Designing a minibinder against a NIPSNAP domain-containing protein

The starting design was a 92-residue minibinder: SRMRRIAREAKEAAVALFEELLGGKPPERVELTVEDGVVARLRARRGENSMAFALTASGEVAQNMRFPGSGIDLEEEMSRLERLLLDVVRAN

Its target was a NIPSNAP domain-containing protein, or one domain of it: MILDERTYAIKPAHVRDYLDLYVREGMELQVSHLGHLIGWFTTDTGVVNEVVHMWRFEDAGDRERRRAAMEADPAWQAFRAKAAPYVLEMRSRILRPTAFSPLR

Predicted complex (target, then binder):
Amino acid sequence: MILDERTYAIKPAHVRDYLDLYVREGMELQVSHLGHLIGWFTTDTGVVNEVVHMWRFEDAGDRERRRAAMEADPAWQAFRAKAAPYVLEMRSRILRPTAFSPLR
Amino acid sequence: SRMRRIAREAKEAAVALFEELLGGKPPERVELTVEDGVVARLRARRGENSMAFALTASGEVAQNMRFPGSGIDLEEEMSRLERLLLDVVRAN
């Protein structure tokens, strides 16, 4: 099992608009392709105007296959075109659980 | 070495993509390191724009892209960079 942790820096004063767009037009599409949403968060302290979301996959191949299917979906492409102006910076990293992690 | 070759080719791919995203303007600063012989790290910058990755020989990727005010589809371009980096690993 691996986690894809994604962090987006959203245009100032536009986090709510971005989240509304995501829930309305993107979230069900993304969940239908990626399968296991662990969580979606906004920052409370530290760097403001960021969202953090994490997705669970069986392995790197599972992630690659699911993300490729999502990227090929015209509905997802249409959502991305609307969302792109909101996102100023994007980070991702892959996490592996420790032996003692409750999520394994 | 294999990891140094991976790092060099990954740098070339990342810098080419950076230049494409900025309409032909190359990065003003590029830092490339190979940590402990196992992780290649790159950071490329021009003004407020930046691209960074960490890449292992097994194909583990971490990335950061910052292109504010450009309207660039960062989801697409991060997926593009990831594919380019994995191609480099798989070719070596």

Every structure and outcome here was computed, not measured in a laboratory.

The binder's fourth strand lay alongside a target strand, with Gln63, Met65 and Phe67 making backbone hydrogen bonds to target Ser92, Met90 and Leu88. In the following loop, Asp73 formed a salt bridge with target Arg80. The binder's second helix set Leu74 and Met78 against target Met90, while its Glu75 paired with target Arg6 and Arg67 and hydrogen-bonded to target Tyr8. This design was the first baseline, meaning the best design so far, from which each variant was made.

1. The binder was altered by phenylalanine in place of Gln63, methionine in place of Arg66, asparagine in place of Asp73 and isoleucine in place of Glu75. Its predicted grip loosened. The last three substitutions removed salt bridges to target Glu89, Arg80, Arg6 and Arg67, and binder Phe67 lost its backbone bond. Lost charge pairing probably mattered, though no substitution could be blamed individually. The baseline stood.

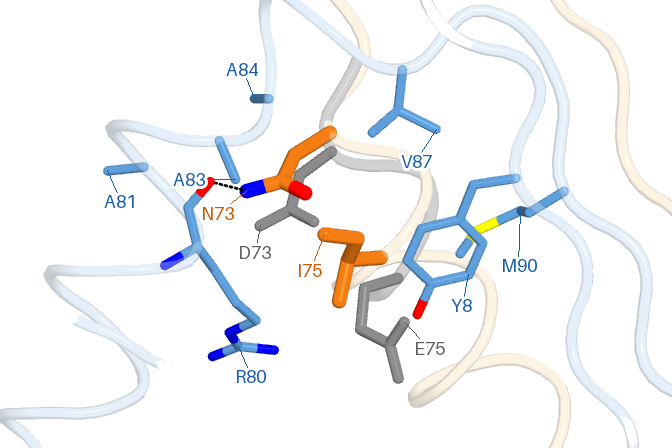
Isoleucine in place of Glu75 and asparagine in place of Asp73, with old side chains gray, new ones orange, and target residues including Tyr8, Arg80 and Met90 blue. In every panel, a dashed line is a polar contact in that particular model; the text goes by what most predictions agree on, which may be fewer bonds.

2. For this binder, isoleucine in place of Val61 was predicted to be roughly binding-neutral. Valine only grazed target Arg93 and Ile94, and the larger side chain added just a faint touch on target Ser92. It was not kept.

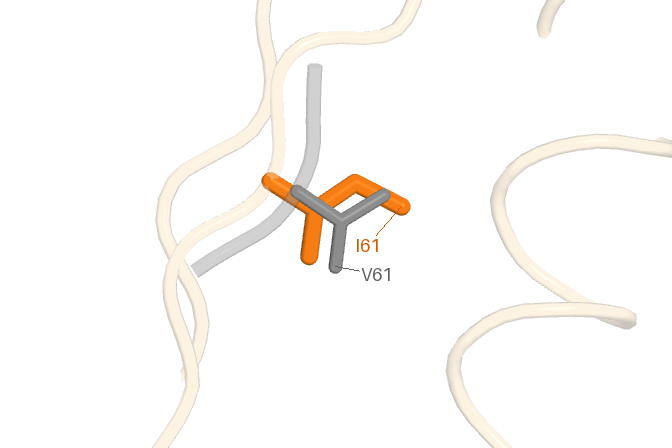
Isoleucine in place of Val61, with no target residue near enough to draw.

3. The variant bearing phenylalanine in place of Gln63, serine in place of Ile72, alanine in place of Leu74 and lysine in place of Glu82 was predicted to engage far less tightly than the baseline. It could not be placed reliably and was dropped. Leu74 had rested against target residues Val87 through Met90, and Glu82 had paired with target Arg63, so shrinking one and reversing the other's charge were plausible causes.

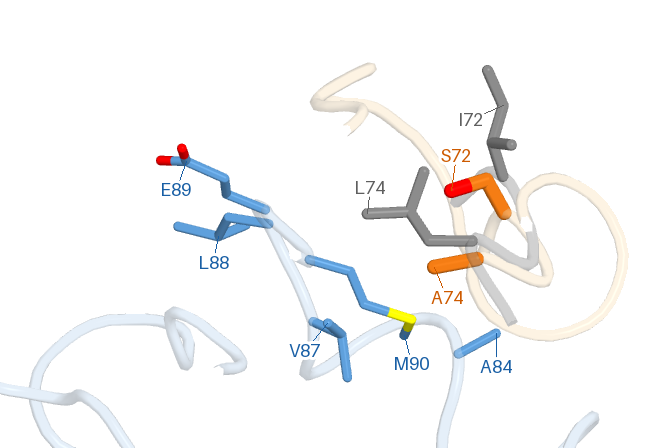
Alanine in place of Leu74 and serine in place of Ile72, overlaid on the earlier pose beside target Ala84, Val87 and Met90.

4. The binder received isoleucine in place of Val61, tyrosine in place of Met65, histidine in place of Leu74 and glutamine in place of Glu75. Its modelled grip loosened greatly, and no dependable bound arrangement emerged. A polar ring in Leu74's nonpolar site, or the loss of Glu75's charge, may have been responsible. The baseline was unchanged.

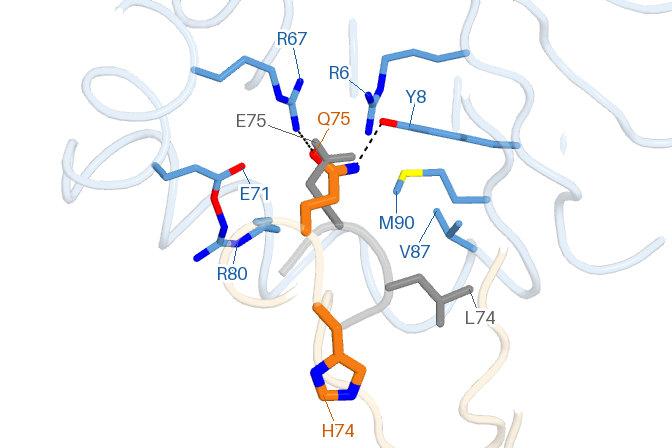
Glutamine in place of Glu75 and histidine in place of Leu74, near target Arg6, Tyr8, Arg67 and Met90.

5. Lysine in place of Asp73 was predicted to hinder binding severely. Lysine touched target Ala81 and Ala84, but the salt bridge to target Arg80 disappeared, as did that between binder Glu60 and target Arg96. A positive side chain probably suited the neighborhood of Arg80 poorly, and aspartate stayed.

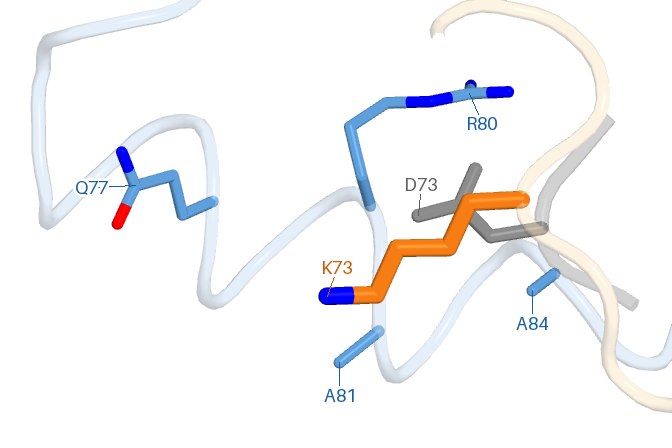
Lysine in place of Asp73, near target Arg80, Ala81 and Ala84.

6. With serine in place of Val61, histidine in place of Arg66, aspartate in place of Phe67 and asparagine in place of Arg90, the binder was expected to engage far less tightly than the baseline. Its position on the target was uncertain, and it was discarded. The arginines had paired with target Glu89 and Glu64, and aspartate, a poor strand former, may have disturbed the pairing with target Leu88.

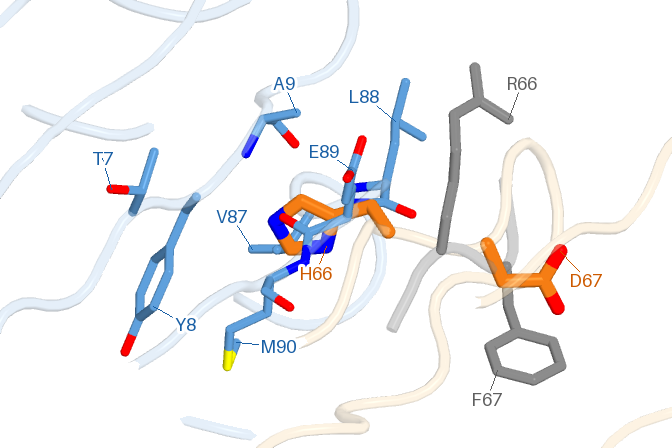
Histidine in place of Arg66 and aspartate in place of Phe67, overlaid on the earlier pose beside target Leu88 and Glu89.

7. The binder was altered by glutamine in place of Glu60, glutamate in place of Asn64, asparagine in place of Arg66 and leucine in place of Glu75. Its computed grip became much looser. The salt bridges from binder positions 60, 66 and 75 vanished, and the new Glu64 sat near target Glu89, where repulsion was likely. Binder Phe67 and Pro68 also lost their hold on target Leu88. Nothing was carried forward.

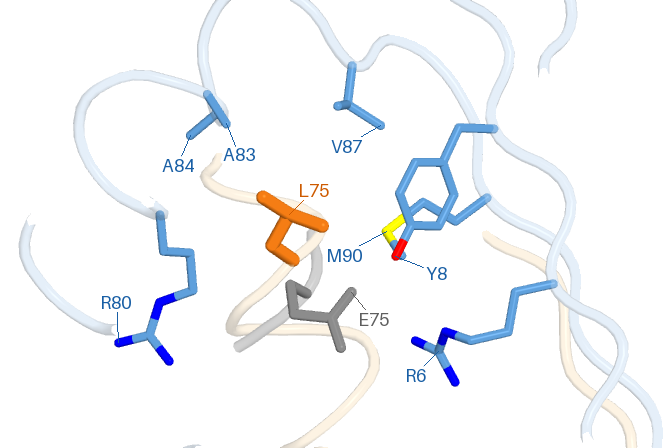
Leucine in place of Glu75, among target Tyr8, Arg80, Ala83 and Met90.

8. Leucine in place of Gly69 greatly hindered predicted binding. The glycine had only brushed target Leu88, and the variant had no trustworthy placement, so contacts offered no explanation. The loop may have needed a backbone shape that glycine adopts more readily. Glycine was retained.

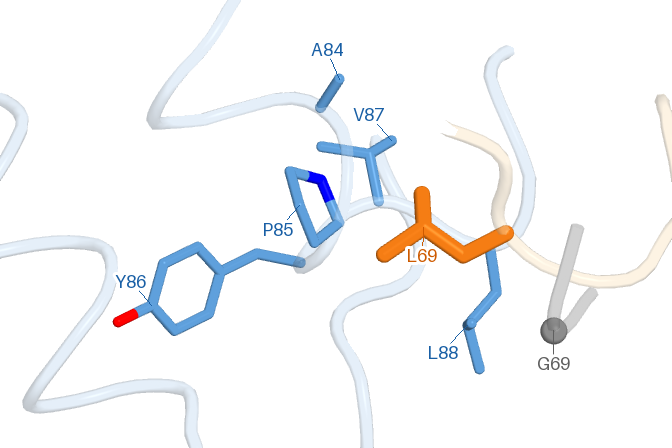
Leucine in place of Gly69, overlaid on the earlier pose beside target Ala84 through Leu88.

9. The variant bearing proline in place of Asp73 was modelled as engaging far less tightly than the baseline, which stood. Proline scarcely reached target Ala84 and lost the salt bridge to target Arg80, although binder Ser79 gained a hydrogen bond to target Arg67. Asparagine, lysine and proline had each removed that bridge, suggesting it mattered. The asparagine-containing variant suffered less, however, so lysine's charge and proline's rigidity may have added costs.

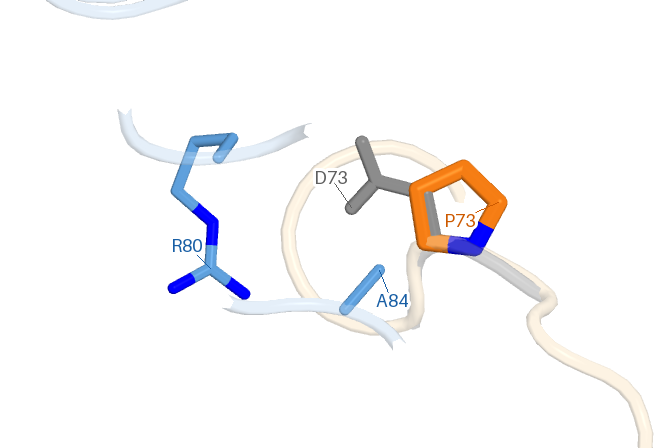
Proline in place of Asp73, beside target Arg80 and Ala84.

10. The binder was altered by tyrosine in place of Glu75. Its predicted grip tightened. The salt bridges to target Arg6 and Arg67 were lost, but the ring settled among target Tyr8, Trp76, Arg80, Ala83, Ala84, Val87 and Met90, with a hydrogen bond to target Tyr18. Filling this largely nonpolar pocket while finding a partner for the hydroxyl apparently outweighed the charge pairs. This variant became the baseline.

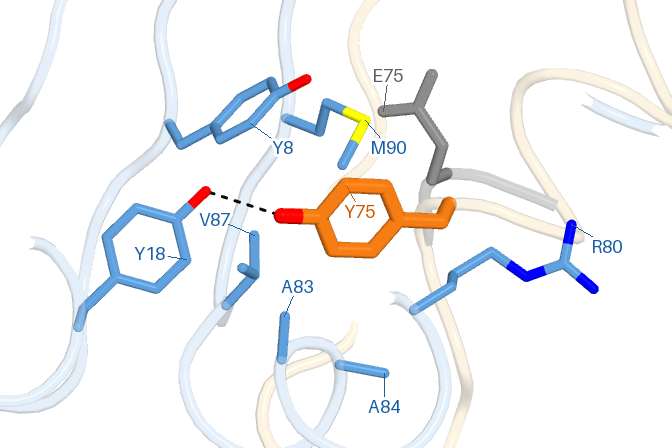
Tyrosine in place of Glu75, among target Tyr8, Tyr18, Arg80, Val87 and Met90.

11. Valine in place of Asn64 was computed to be about binding-neutral. It gave up a hydrogen bond to target Glu89 but still lay against that residue and target Arg91, suggesting the bond was dispensable. The baseline stayed as it was.

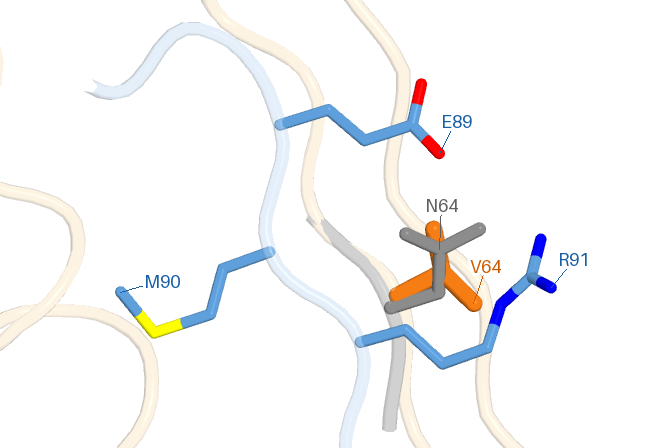
Valine in place of Asn64, beside target Glu89, Met90 and Arg91.

12. The variant bearing leucine in place of Val61 was predicted to engage about as tightly as the baseline. Valine had skimmed target Ile94, and leucine reached target Ser92 and Arg93 as well, but just as lightly. It was not adopted.

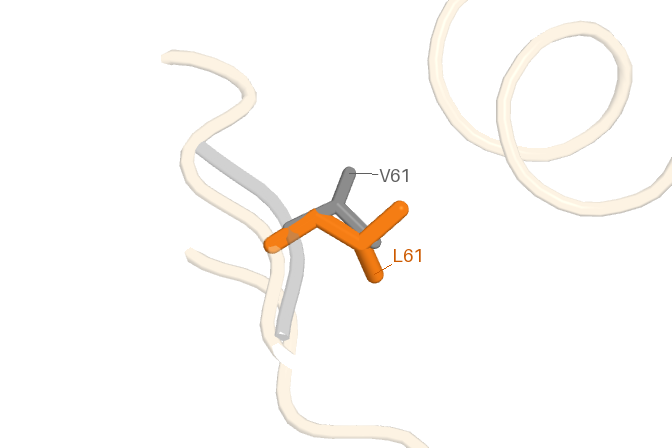
Leucine in place of Val61, with no target residue close enough to show.

13. The binder received alanine in place of Glu60, phenylalanine in place of both Gln63 and Met65, and alanine in place of Asp87. Its modelled grip stayed much as it was. The bonds to target Ser92 and Met90 survived, presumably because they ran through the backbone. Glu60's salt bridge to target Arg96 was lost with no evident net cost, and Asp87 had made no lasting contact. The baseline was retained.

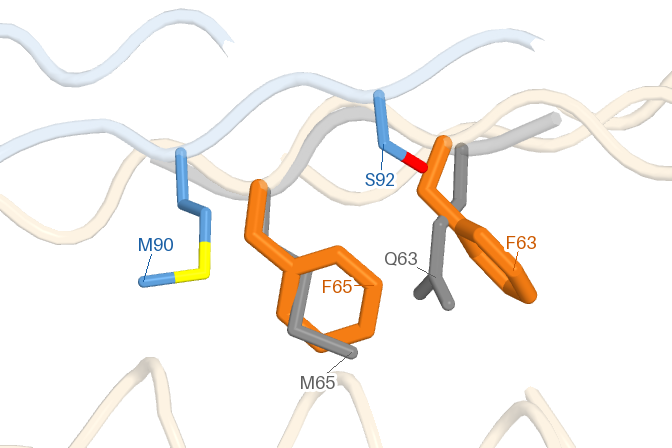
Phenylalanine in place of both Gln63 and Met65, beside target Met90 and Ser92.

14. Leucine in place of Tyr75 was predicted to hinder binding greatly. Leucine still met target Tyr8, Arg80 and Met90, but lost the rest of the pocket and the hydrogen bond to target Tyr18. Nonpolar character alone seemed insufficient, although the contributions of ring and hydroxyl were not separated. Tyrosine stayed.

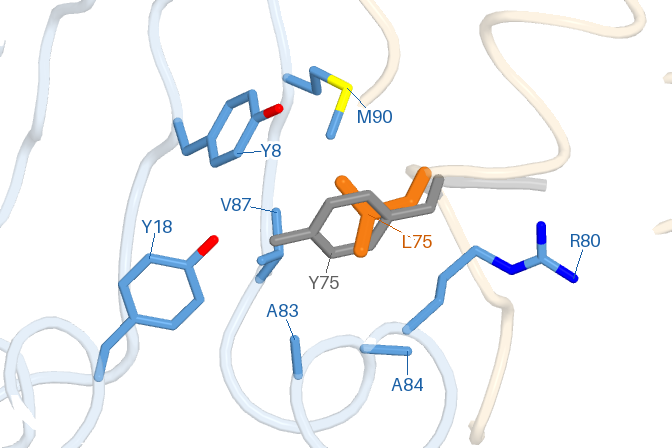
Leucine in place of Tyr75, among target Tyr8, Tyr18, Arg80 and Met90.

15. The variant bearing phenylalanine in place of Leu74 was expected to engage far less tightly than the baseline. The ring met target Tyr8 and Met90 but gave up leucine's contacts with target Val87, Leu88 and Glu89. Binder Asn64 also lost hold of Glu89. The site appeared to select for shape, with the bulkier ring fitting poorly beside the paired strands. Leucine was kept.

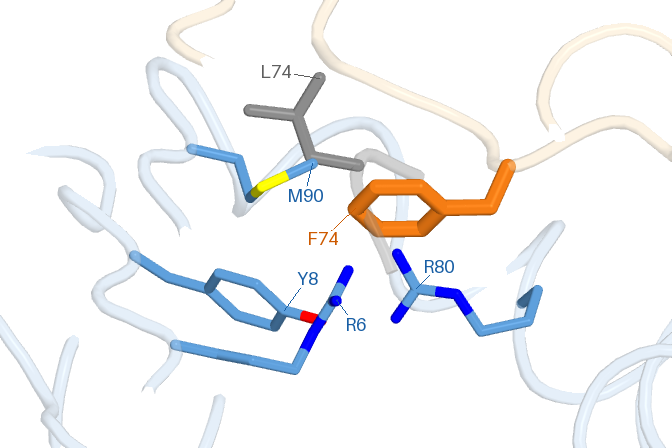
Phenylalanine in place of Leu74, with the old binder overlaid on the new pose near target Arg6, Tyr8, Arg80 and Met90.

16. The binder was altered by alanine in place of Leu22, arginine in place of Glu60, isoleucine in place of Val61 and valine in place of Asn64. Its computed grip tightened, and all four substitutions entered the baseline. The contacts did not explain the gain. Position 22 had no stable target contact, and Arg60 exchanged a salt bridge with target Arg96 for a like-charge approach. Ile61 touched the target only lightly, Val64 lacked asparagine's hydrogen bond, and each had been about neutral alone.

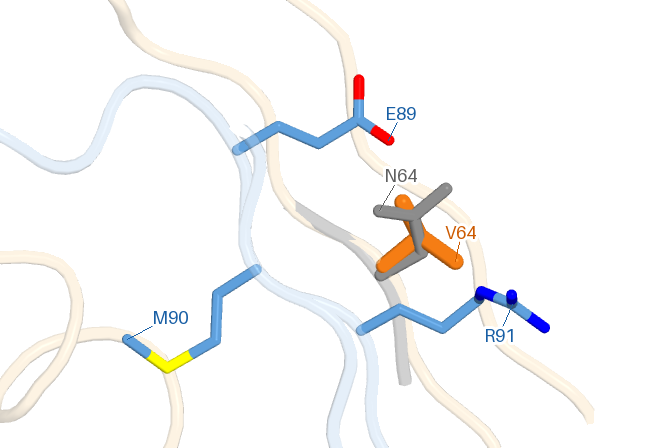
Valine in place of Asn64, with target Glu89 through Arg91.

17. Aspartate in place of Glu82 was predicted to help binding. The shorter acid kept the salt bridge to target Arg63. Meanwhile binder Arg60 left target Arg96 and hydrogen-bonded to the side chain and backbone of target Ser92, although it now lay near target Arg63, and binder Ala62 lost contact with target Arg93. This rearrangement may have supplied the gain. The variant became the baseline.

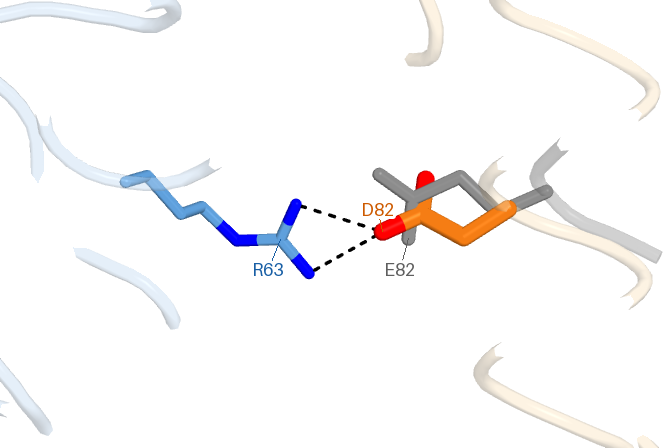
Aspartate in place of Glu82, beside target Arg63.

That last variant was the best overall and was predicted to bind far better than the starting design, with a confidently modelled interface. It carried Ala22, Arg60, Ile61, Val64, Tyr75 and Asp82.

Its sequence was: SRMRRIAREAKEAAVALFEELAGGKPPERVELTVEDGVVARLRARRGENSMAFALTASGRIAQVMRFPGSGIDLYEEMSRLDRLLLDVVRAN

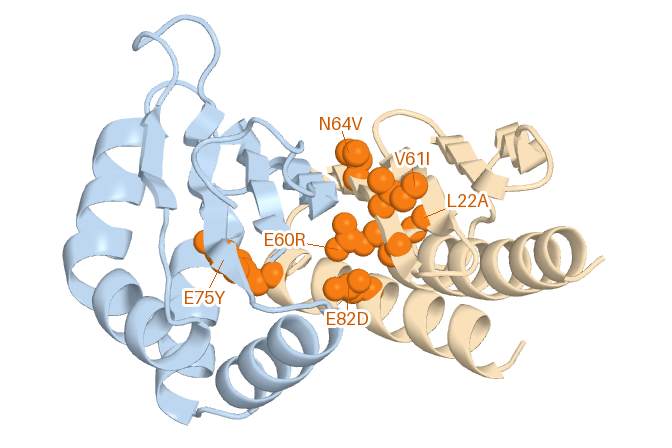
The final complex, with the target pale blue, the binder pale orange and side chains that differ from the start as orange spheres.

The predictions favored a binder that paired a strand with the target and anchored a helix beside it. In the final strand, binder positions 61, 63, 65 and 67 made backbone bonds to target Ile94, Ser92, Met90 and Leu88. Side chains there had some latitude: position 61 accepted valine, isoleucine or leucine, position 64 accepted valine, and positions 63 and 65 accepted phenylalanine within one combined variant.

The helix was more demanding. The predictions favored leucine at binder position 74 and tyrosine at 75, filling the pocket and reaching target Tyr18. Around these, they favored aspartate at 73 facing target Arg80, aspartate at 82 facing target Arg63, and glycine at 69. Binder Arg66 and Arg90 kept their pairings with target Glu89 and Glu64, though neither was tested alone. The predictions disfavored phenylalanine at 74, leucine at 69 or 75, and lysine or proline at 73. On the weaker evidence of combined substitutions, they also argued against placing an acid beside target Glu89 or removing several salt bridges without supplying a better fit.